Client: The target is an anti-sigma factor antagonist from Deferribacterales.
Target sequence: MAFNSENTEFGGKLFETLYPINELDSYNGEELKKYTVEVVSGIDAVIINFTKVSYLNSSGLRELIQILKLMKENNKSFFLTSVNKEIMKIFVSTNLNRLFSIHESNEDAMKSFA
Starting antibody Fv, VH then VL, each chain numbered sequentially: VH: QVQLQESGAEVMKPGASVKISCKATGYSITNSYMEWMKQRPGGGLEYIGEIYLKFGKIYYNEKFKGKATFTADTSSNTAYMQLSSLTSEDSAVYYCARFVEGITYWGQGTTLTVSS VL: DIELTQSPATLSVTPGDSVSLSCRASQSDLGIFHWYQQKSHEPPRLLIKYYSTLESGIPSRFSGSGSGTDFTLSINSVETEDFGMYFCGQVGFGLQTFGGGTKLEIK

In silico complex, binder last:
């Protein structure tokens, strides 16, 4: 499953934004992680935009935690944006919303990056 | 500057209740988790629970259910923890903490002494 | 829930010694991992965040390492201000948890 990506400069920082589609599970979560490994050294932050995501399972959550770990091990920032109400319930019920920086939009995430 | 200012030390009798305040400055308490922790002398840290006003979430560690009650006053940007039916086992330092993106930012602590 | 077991409970050293403190997790899928320092009559202070990243203002003689279930806080050439308690902590799935602590004391 392919996903779109874009590179954006905001406030002197470089952001790589990833747009997963439909499901976030072990399969496409692993693809997002592989892509993040390739770009992490050349950027200040990764944003995963959930606009097109309708489904998230426990394997997808595990992949998001692994991406968070990768970003933090490299002293880089990681944001989730545009999470719909149903997906947000999964983050809240698992308490994982307390680990991630979750914003209404990409712009909000980039502004929060100081 | 982000800061957490807890209420001062308390000396209480067994059976009483106490309300510990935690005033936040530099951010809105509505938008992040506020956690509460207990530390007895020479002991480890115990997680009491958390409140997150934005989602109406309050969680108590089972060990503290019925002992601790969390409230907040958004107009004063202040969180509260009430401890009820105090015993000597409640003598400890109690911390409020801001919890953001996996990091705990501690208040100064409130020493509670329960003596007969 | 993920249990964190710290060892040793007490470590007696002379200023100038280099030491390592251990924290072992009960499961390898823990979340975000930190080290805290606590001096007498003070709240815990964040020392190392996100496994190995030094918090601003912390001397470079401190370092964090490890992966999986085994994590180490290292102090090169202990100074007198370093004596106190050291806690590891983690947050991920389930309850936030802390280790029991290691007391670093003067020999």
């Amino acid at each position: 499953m392919a996903f779109n990506s874009e590179n954006t400069e905001f406030g002197g920082k470089l952001f790589e934004t990833l747009y997963p589609i439909n499901e976030l599970d072990s399969y496409n979560g692993e693809e997002l992680k592989k892509y993040t490994v390739e770009v992490v050294s050349g950027i200040d932050a990764v944003i995963i935009n959930f606009t097109k995501v309708s489904y998230l399972n426990s394997s997808g959550l595990r992949e998001l935690i692994q991406i968070l770990k990768l970003m933090k091990e490299n002293n880089k920032s990681f944001f989730l944006t545009s999470v719909n109400k149903e997906i947000m319930k999964i983050f809240v019920s698992t308490n994982l919303n307390r680990l991630f920086s979750i914003h209404e939009s990409n712009e909000d995430a980039m502004k929060s990056f100081a | 500057q982000v800061q957490l200012q807890e209420s001062g030390a308390e000396v209480m009798k067994p059976g009483a209740s106490v309300k510990i305040s935690c005033k936040a400055t530099g951010y809105s308490i509505t938008n992040s988790y506020m956690e509460w922790m207990k530390q007895r002398p020479g002991g480890g840290l115990e997680y009491i629970g958390e409140i997150y006003l934005k989602f109406g979430k309050i969680y108590y560690n089972e060990k503290f259910k019925g002992k601790a009650t969390f409230t907040a006053d958004t107009s004063s940007n202040t969180a509260y923890m009430q401890l009820s039916s105090l015993t000597s086992e409640d003598s400890a330092v109690y911390y409020c903490a801001r919890f953001v993106e996996g990091i705990t930012y501690w208040g100064q602590g409130t020493t509670l002494t329960v003596s007969s | 829930d993920i249990e964190l077991t710290q060892s040793p409970a007490t470590l007696s050293v002379t200023p100038g010694d280099s030491v390592s403190l251990s924290c072992r997790a009960s499961q390898s899928d823990l979340g975000i991992f930190h080290w805290y320092q606590q001096k007498s009559h003070e709240p815990p202070r964040l020392l190392i965040k996100y496994y190995s990243t030094l918090e601003s203002g912390i001397p470079s003689r401190f370092s964090g390492s490890g992966s999986g279930t085994d994590f180490t806080l290292s102090i090169n050439s202990v100074e007198t201000e370093d004596f106190g308690m050291y806690f590891c902590g983690q947050v991920g799935f389930g309850l936030q948890t802390f280790g029991g602590g290691t007391k670093l004391e003067i020999k």
All structures and binding outcomes discussed here are computed predictions, not experimental findings. Take VH E101Q, in CDR-H3. Is this candidate worth synthesizing if my goal is tighter binding?

Consultant: No, it is predicted to bind far worse. In the starting design, E101 shares a backbone-backbone H-bond with target R98 and also H-bonds and lies against target S101. With Q101 the model settles on no reliable placement, so there are no new contacts to read. Q is close to E in size but has no charge, which may matter beside a basic target surface. E101 stays.

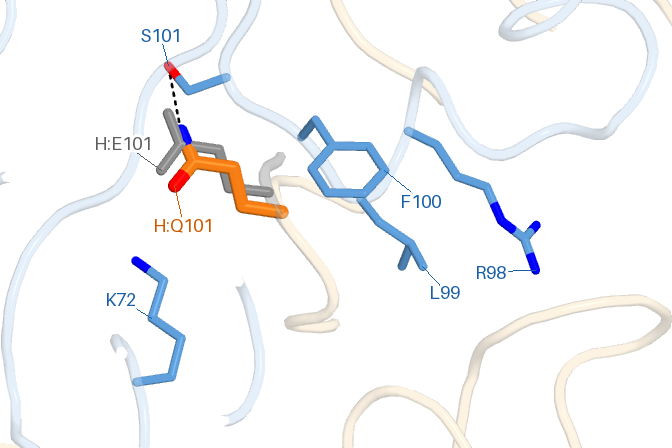
VH E101Q, with the old side chain in gray, the new one in orange and target residues K72, R98, L99, F100 and S101 in blue. These views use one predicted model apiece and draw its polar contacts as dashes; the text follows the consensus of the predictions, so the two can differ.

Client: Next door is VH G102A. Is that candidate a stronger binder than the best design so far?

Consultant: No, much weaker, according to the predictions. G102 pairs backbone to backbone with target R98, and the A102 candidate again yields no trustworthy pose. The mutation adds only a methyl group, so perhaps there is little room to spare here. G102 stays.

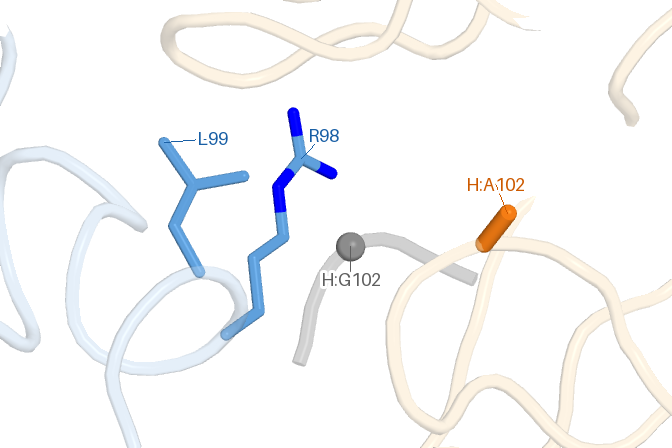
VH G102A, with the variant laid onto the earlier design's pose, beside target R98 and L99.

Client: Now two mutations together: VH Y33K in CDR-H1 and VH K57Y in CDR-H2. Is the double candidate going to bind the target worse?

Consultant: Yes, far worse by the model's estimate. Y33 H-bonds to target N97 and rests against N97 and R98, while K57 H-bonds to N95 and to the backbone of V92. The new pair has no dependable pose. K33 would bring positive charge towards R98, a likely source of repulsion, but the two mutations can't be judged separately. Neither is kept.

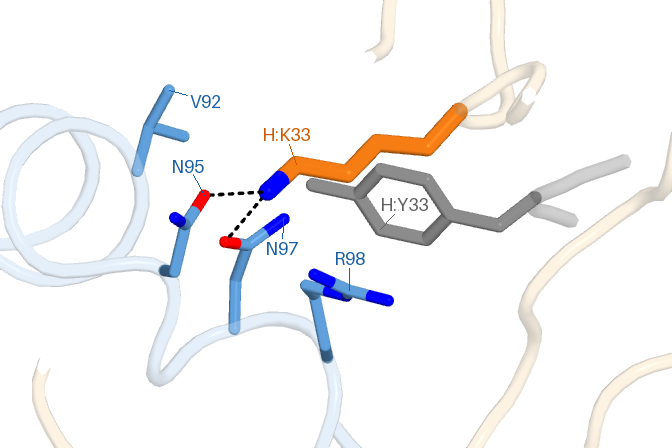
VH Y33K, made together with K57Y, near target V92, N95, N97 and R98.

Client: Turning to the light chain, does VL Y51D in CDR-L2 strengthen the binding of the binder to the target?

Consultant: Yes, the predicted gain is large. Y51 lies against target K69 and E73; D51 keeps touching K69 and adds a salt bridge to it. Opposite charges plausibly suit this spot better than an aromatic ring. The whole pose also shifts: VH E101 gains a salt bridge with K72 and VL L30 reaches R62 and L96, while VH F55 lets go of M88 and V92, and Y33 no longer rests against N97. Y51D is carried forward.

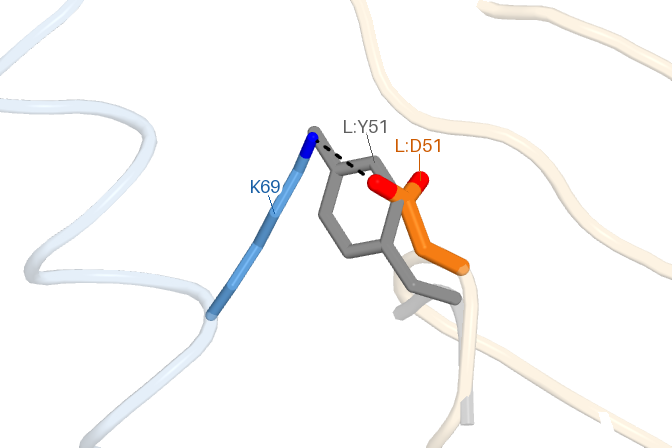
VL Y51D, with the old binder laid onto the new pose, beside target K69.

Client: With D51 in place, consider VH G102D plus VL Y50Q, the latter in CDR-L2. Does this candidate outperform the best design so far at binding?

Consultant: No, it is expected to underperform badly. D102 gains a salt bridge with target K72 but gives up G102's backbone H-bond with R98. Q50 still touches K72 but loses Y50's contact with L68. The new salt bridge evidently doesn't make up for the losses, though the pair leaves open which mutation hurts more. Both are dropped.

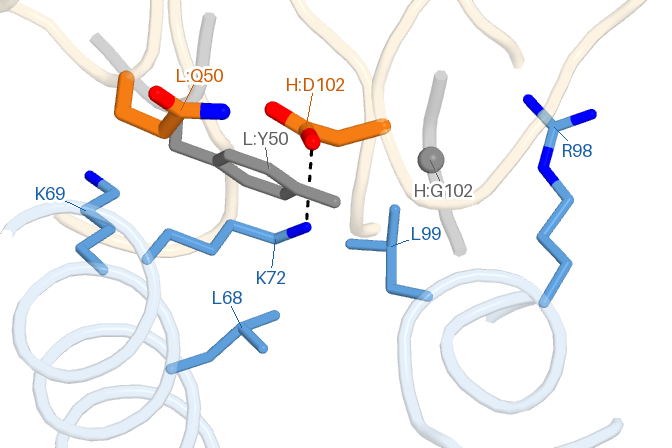
VH G102D and VL Y50Q near target L68, K69, K72, R98 and L99.

Client: What about VL Y50D alone? Is it worth synthesizing for tighter binding?

Consultant: No, it probably binds much worse, on the model's reading. D50 forms a salt bridge with target K72, but contact with L68 disappears, and so does VH E101's own salt bridge with K72. One charge pair seems to replace another while the aromatic surface is lost. Y50 stays.

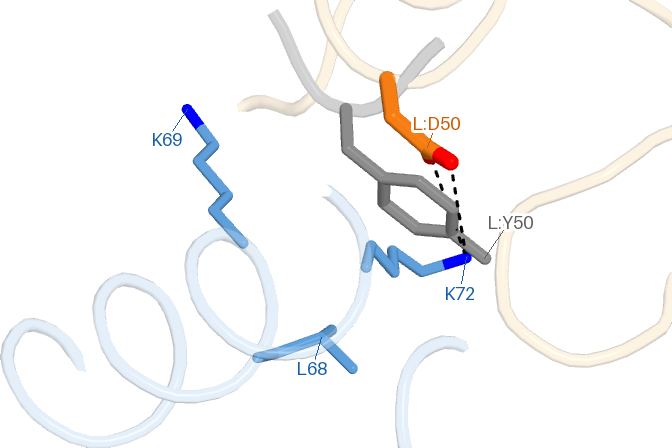
VL Y50D near target L68, K69 and K72.

Client: And VL Y50F, which removes only the hydroxyl? Is it a stronger binder than the best design so far?

Consultant: No, the two are predicted to be about equal. F50 rests against target L68 and K72 just as Y50 does, so the ring appears to matter more than the hydroxyl. Elsewhere, VH E101 trades its K72 salt bridge for H-bonds with R98 and S101. With no clear gain, Y50 is kept.

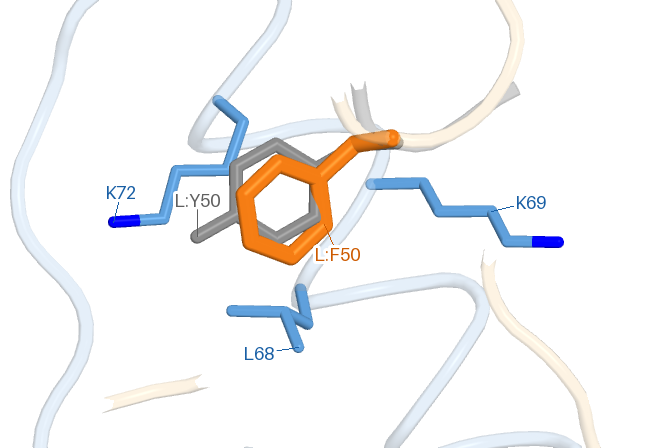
VL Y50F near target L68, K69 and K72.

Client: Then VL I32A in CDR-L1. Is that candidate going to bind the target worse?

Consultant: Yes, far worse in the model. I32 lies against target K69 and L99; A32 only grazes L99. Neighbouring L30 also loses R62 and L96. The likely reason is simple: A is too small to cover the hydrophobic surface that I covers. I32 stays.

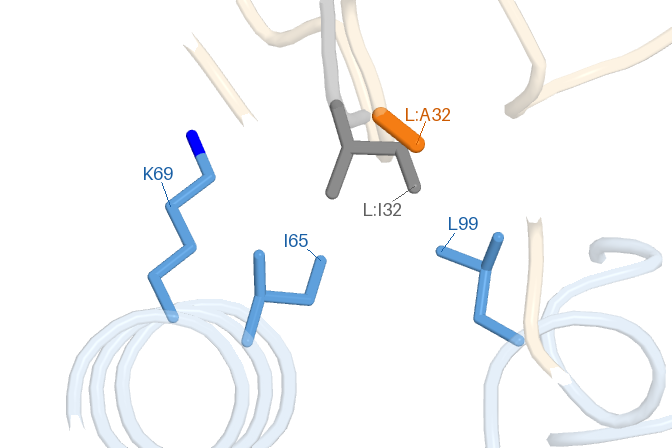
VL I32A near target I65, K69 and L99.

Client: Back in CDR-H3, does VH F99R strengthen the binding of the binder to the target?

Consultant: No, binding is predicted to get far weaker. F99 rests against target R98, and with R99 the model finds no convincing pose. Two positively charged side chains would probably repel each other here. F99 stays for now.

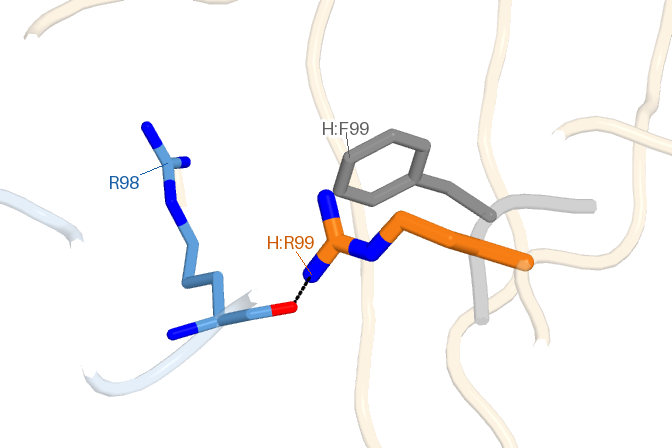
VH F99R beside target R98.

Client: How about VL L30I, in CDR-L1? Does it outperform the best design so far at binding?

Consultant: No, they are expected to perform alike. That is surprising, because L30 lies against target L61, R62 and L96, while I30 holds no lasting contact. The contacts don't explain why nothing is lost. L30 remains.

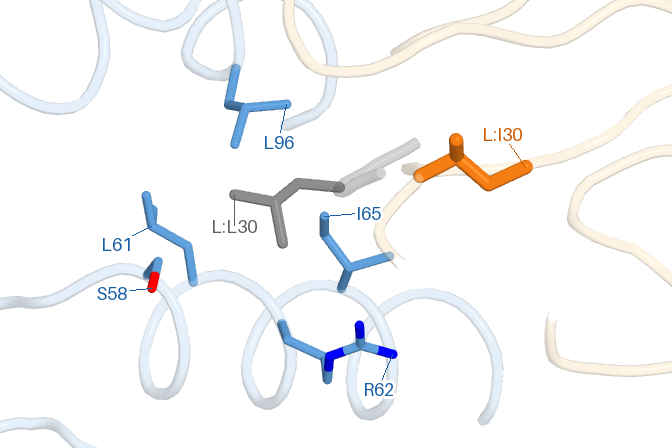
VL L30I near target S58, L61, R62, I65 and L96.

Client: Another pair: VH E50W in CDR-H2 and VL G94E in CDR-L3. Is this candidate worth synthesizing if I want tighter binding?

Consultant: Probably not; predicted binding looks unchanged. E50's salt bridge with target R98 goes, and W50 leans on N95 instead. G94's backbone H-bond to R98 also goes, leaving E94 with only glancing contact. Meanwhile VH K57 gains H-bonds to N95 and the backbone of V92, which may offset the losses. The separate effects remain unknown, and neither mutation is adopted.

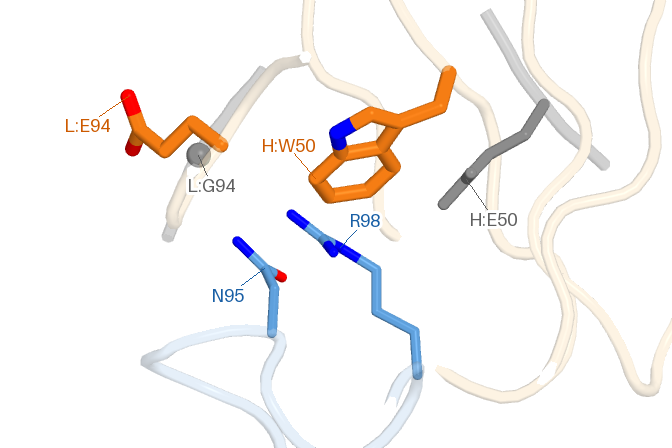
VH E50W and VL G94E near target N95 and R98.

Client: Next, VH F99L with VL T53I, the second in CDR-L2. Is the candidate a stronger binder than the best design so far?

Consultant: Yes, plainly stronger by prediction. L99 still rests against target R98, while I53 gives up T53's H-bond to E73 and lies against K72 and E73. VH K57 also regains an H-bond to N95. Added hydrophobic contact at position 53 may help, but the credit can't be divided between the two. Both are carried forward.

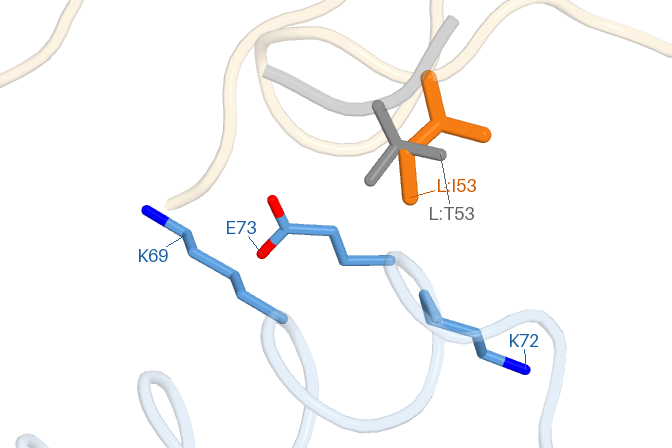
VL T53I, made together with VH F99L, near target K69, K72 and E73.

Client: Building on that, take VH L99I with VL G92E in CDR-L3. Is this candidate going to bind the target worse?

Consultant: Yes, far worse, the model suggests. I99 keeps its contact with target R98, but E92 loses the backbone H-bond that G92 makes to R98 and merely skims it. New contacts from VH Y33 to N95 and a salt bridge from VH E35 to R98 don't rescue the candidate. The lost H-bond is a reasonable suspect, not a proven one, since the mutations come together. L99 and G92 stay.

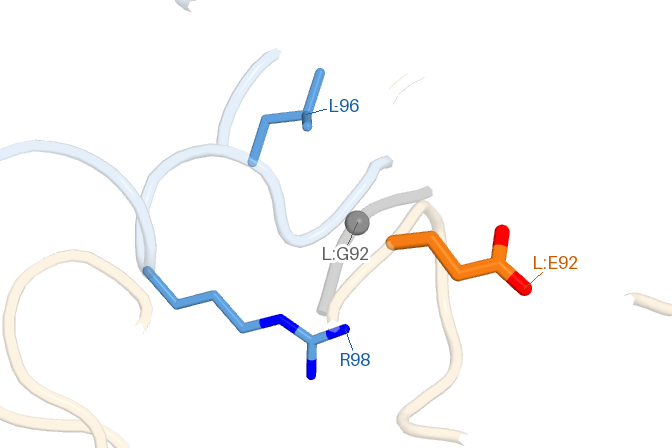
VL G92E, made together with VH L99I, near target L96 and R98.

Client: Does VL F93E, also in CDR-L3, strengthen the binding of the binder to the target?

Consultant: Yes, binding is predicted to be plainly stronger. F93 rests against target T94 in the best design so far; E93 makes a backbone H-bond to N95 and lies against L96. Its charged side chain forms no salt bridge, and some contacts elsewhere are lost, so the contacts only partly explain the gain. F93E is carried forward.

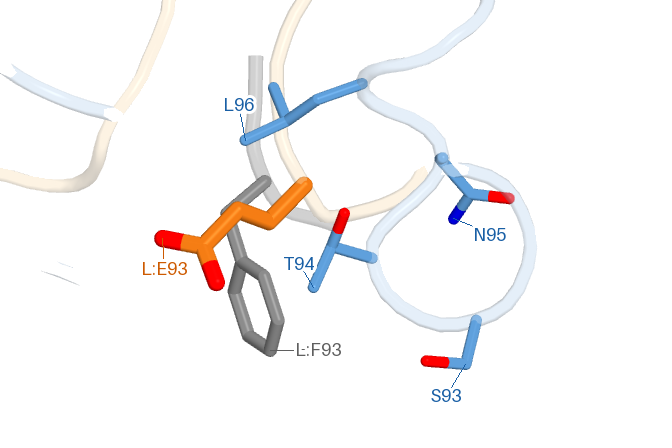
VL F93E near target S93, T94, N95 and L96.

Client: Return to CDR-H3 with VH G102F. Does it outperform the best design so far at binding?

Consultant: No, it is predicted to fall far short. F102 loses the backbone H-bond with target R98 and finds no stable contact of its own. VL E93 also loses N95 and L96. A bulky ring probably doesn't fit where glycine sits. G102 stays.

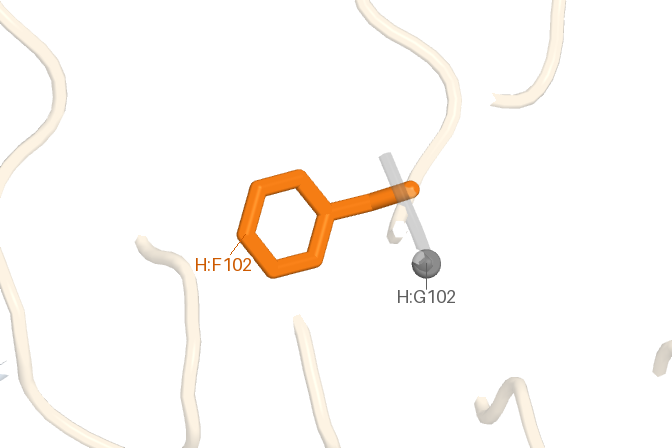
VH G102F, with the old binder laid onto the new pose.

Client: And VL Y50R? Is it worth synthesizing for tighter binding?

Consultant: No, it probably binds far worse, going by the model. Y50's contacts with target L68 and K72 are replaced by an H-bond to the backbone of L99 and contact with S101. The pose shifts, and VH E101 loses both K72 and S101. Placing positive charge near K72 is likely unfavourable. Y50 stays.

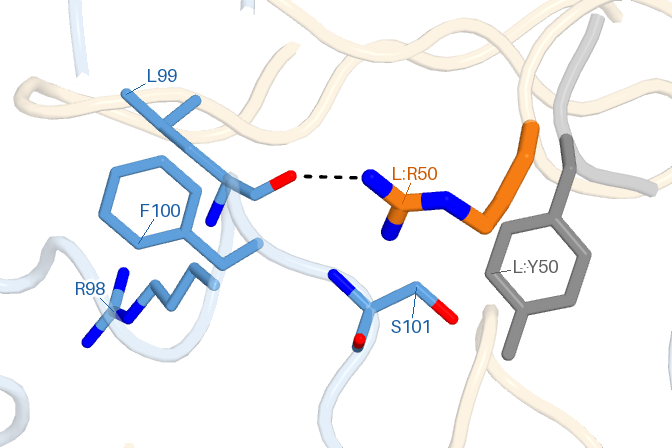
VL Y50R, with the old binder laid onto the new pose, near target R98, L99, F100 and S101.

Client: Which design stands as the overall best?

Consultant: The one carrying VH F99L with VL Y51D, T53I and F93E, predicted to bind far better than the starting Fv.
Final design, VH then VL: VH: QVQLQESGAEVMKPGASVKISCKATGYSITNSYMEWMKQRPGGGLEYIGEIYLKFGKIYYNEKFKGKATFTADTSSNTAYMQLSSLTSEDSAVYYCARLVEGITYWGQGTTLTVSS VL: DIELTQSPATLSVTPGDSVSLSCRASQSDLGIFHWYQQKSHEPPRLLIKYDSILESGIPSRFSGSGSGTDFTLSINSVETEDFGMYFCGQVGEGLQTFGGGTKLEIK

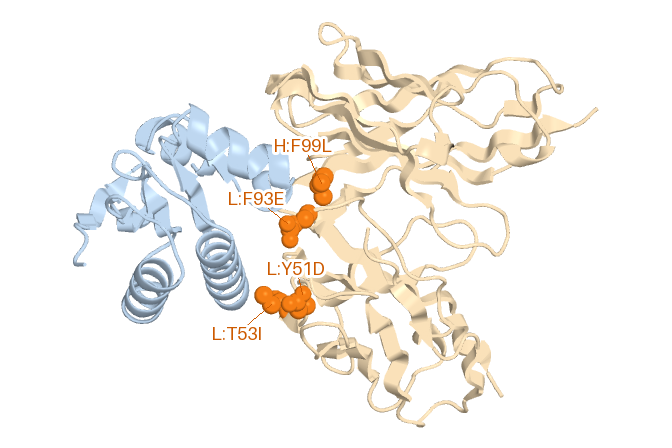
The whole final complex, with the target in pale blue, the binder in pale orange and the side chains that differ from the start as orange spheres.

Client: So what does this target want from a binder?

Consultant: The predictions favor close, compact contact around target R98. VH G102 and VL G92 and G94 all H-bond to it through their backbones. At VH 102, A and F each fail alone and D fails in a pair, so keep glycine. G92 looks worth keeping too, though E92 is tried only alongside L99I; G94 is less certain, since E94 is tolerated alongside E50W.

Against the lysines, well-placed negative charge helps: VL D51 pairs with K69, and VH E101, which Q can't replace, pairs with K72. Yet charge isn't a universal answer, because VL 50 wants an aromatic ring, Y or F, over L68 and K72, and D fails there.

Hydrophobic bulk suits VL 32, where I beats A. L at VH 99 and I at VL 53 look good together, without separate proof. VL 93 favors E over F, and VL 30 accepts L or I. Above all, avoid new positive charge facing R98 or K72: R fails at both VH 99 and VL 50.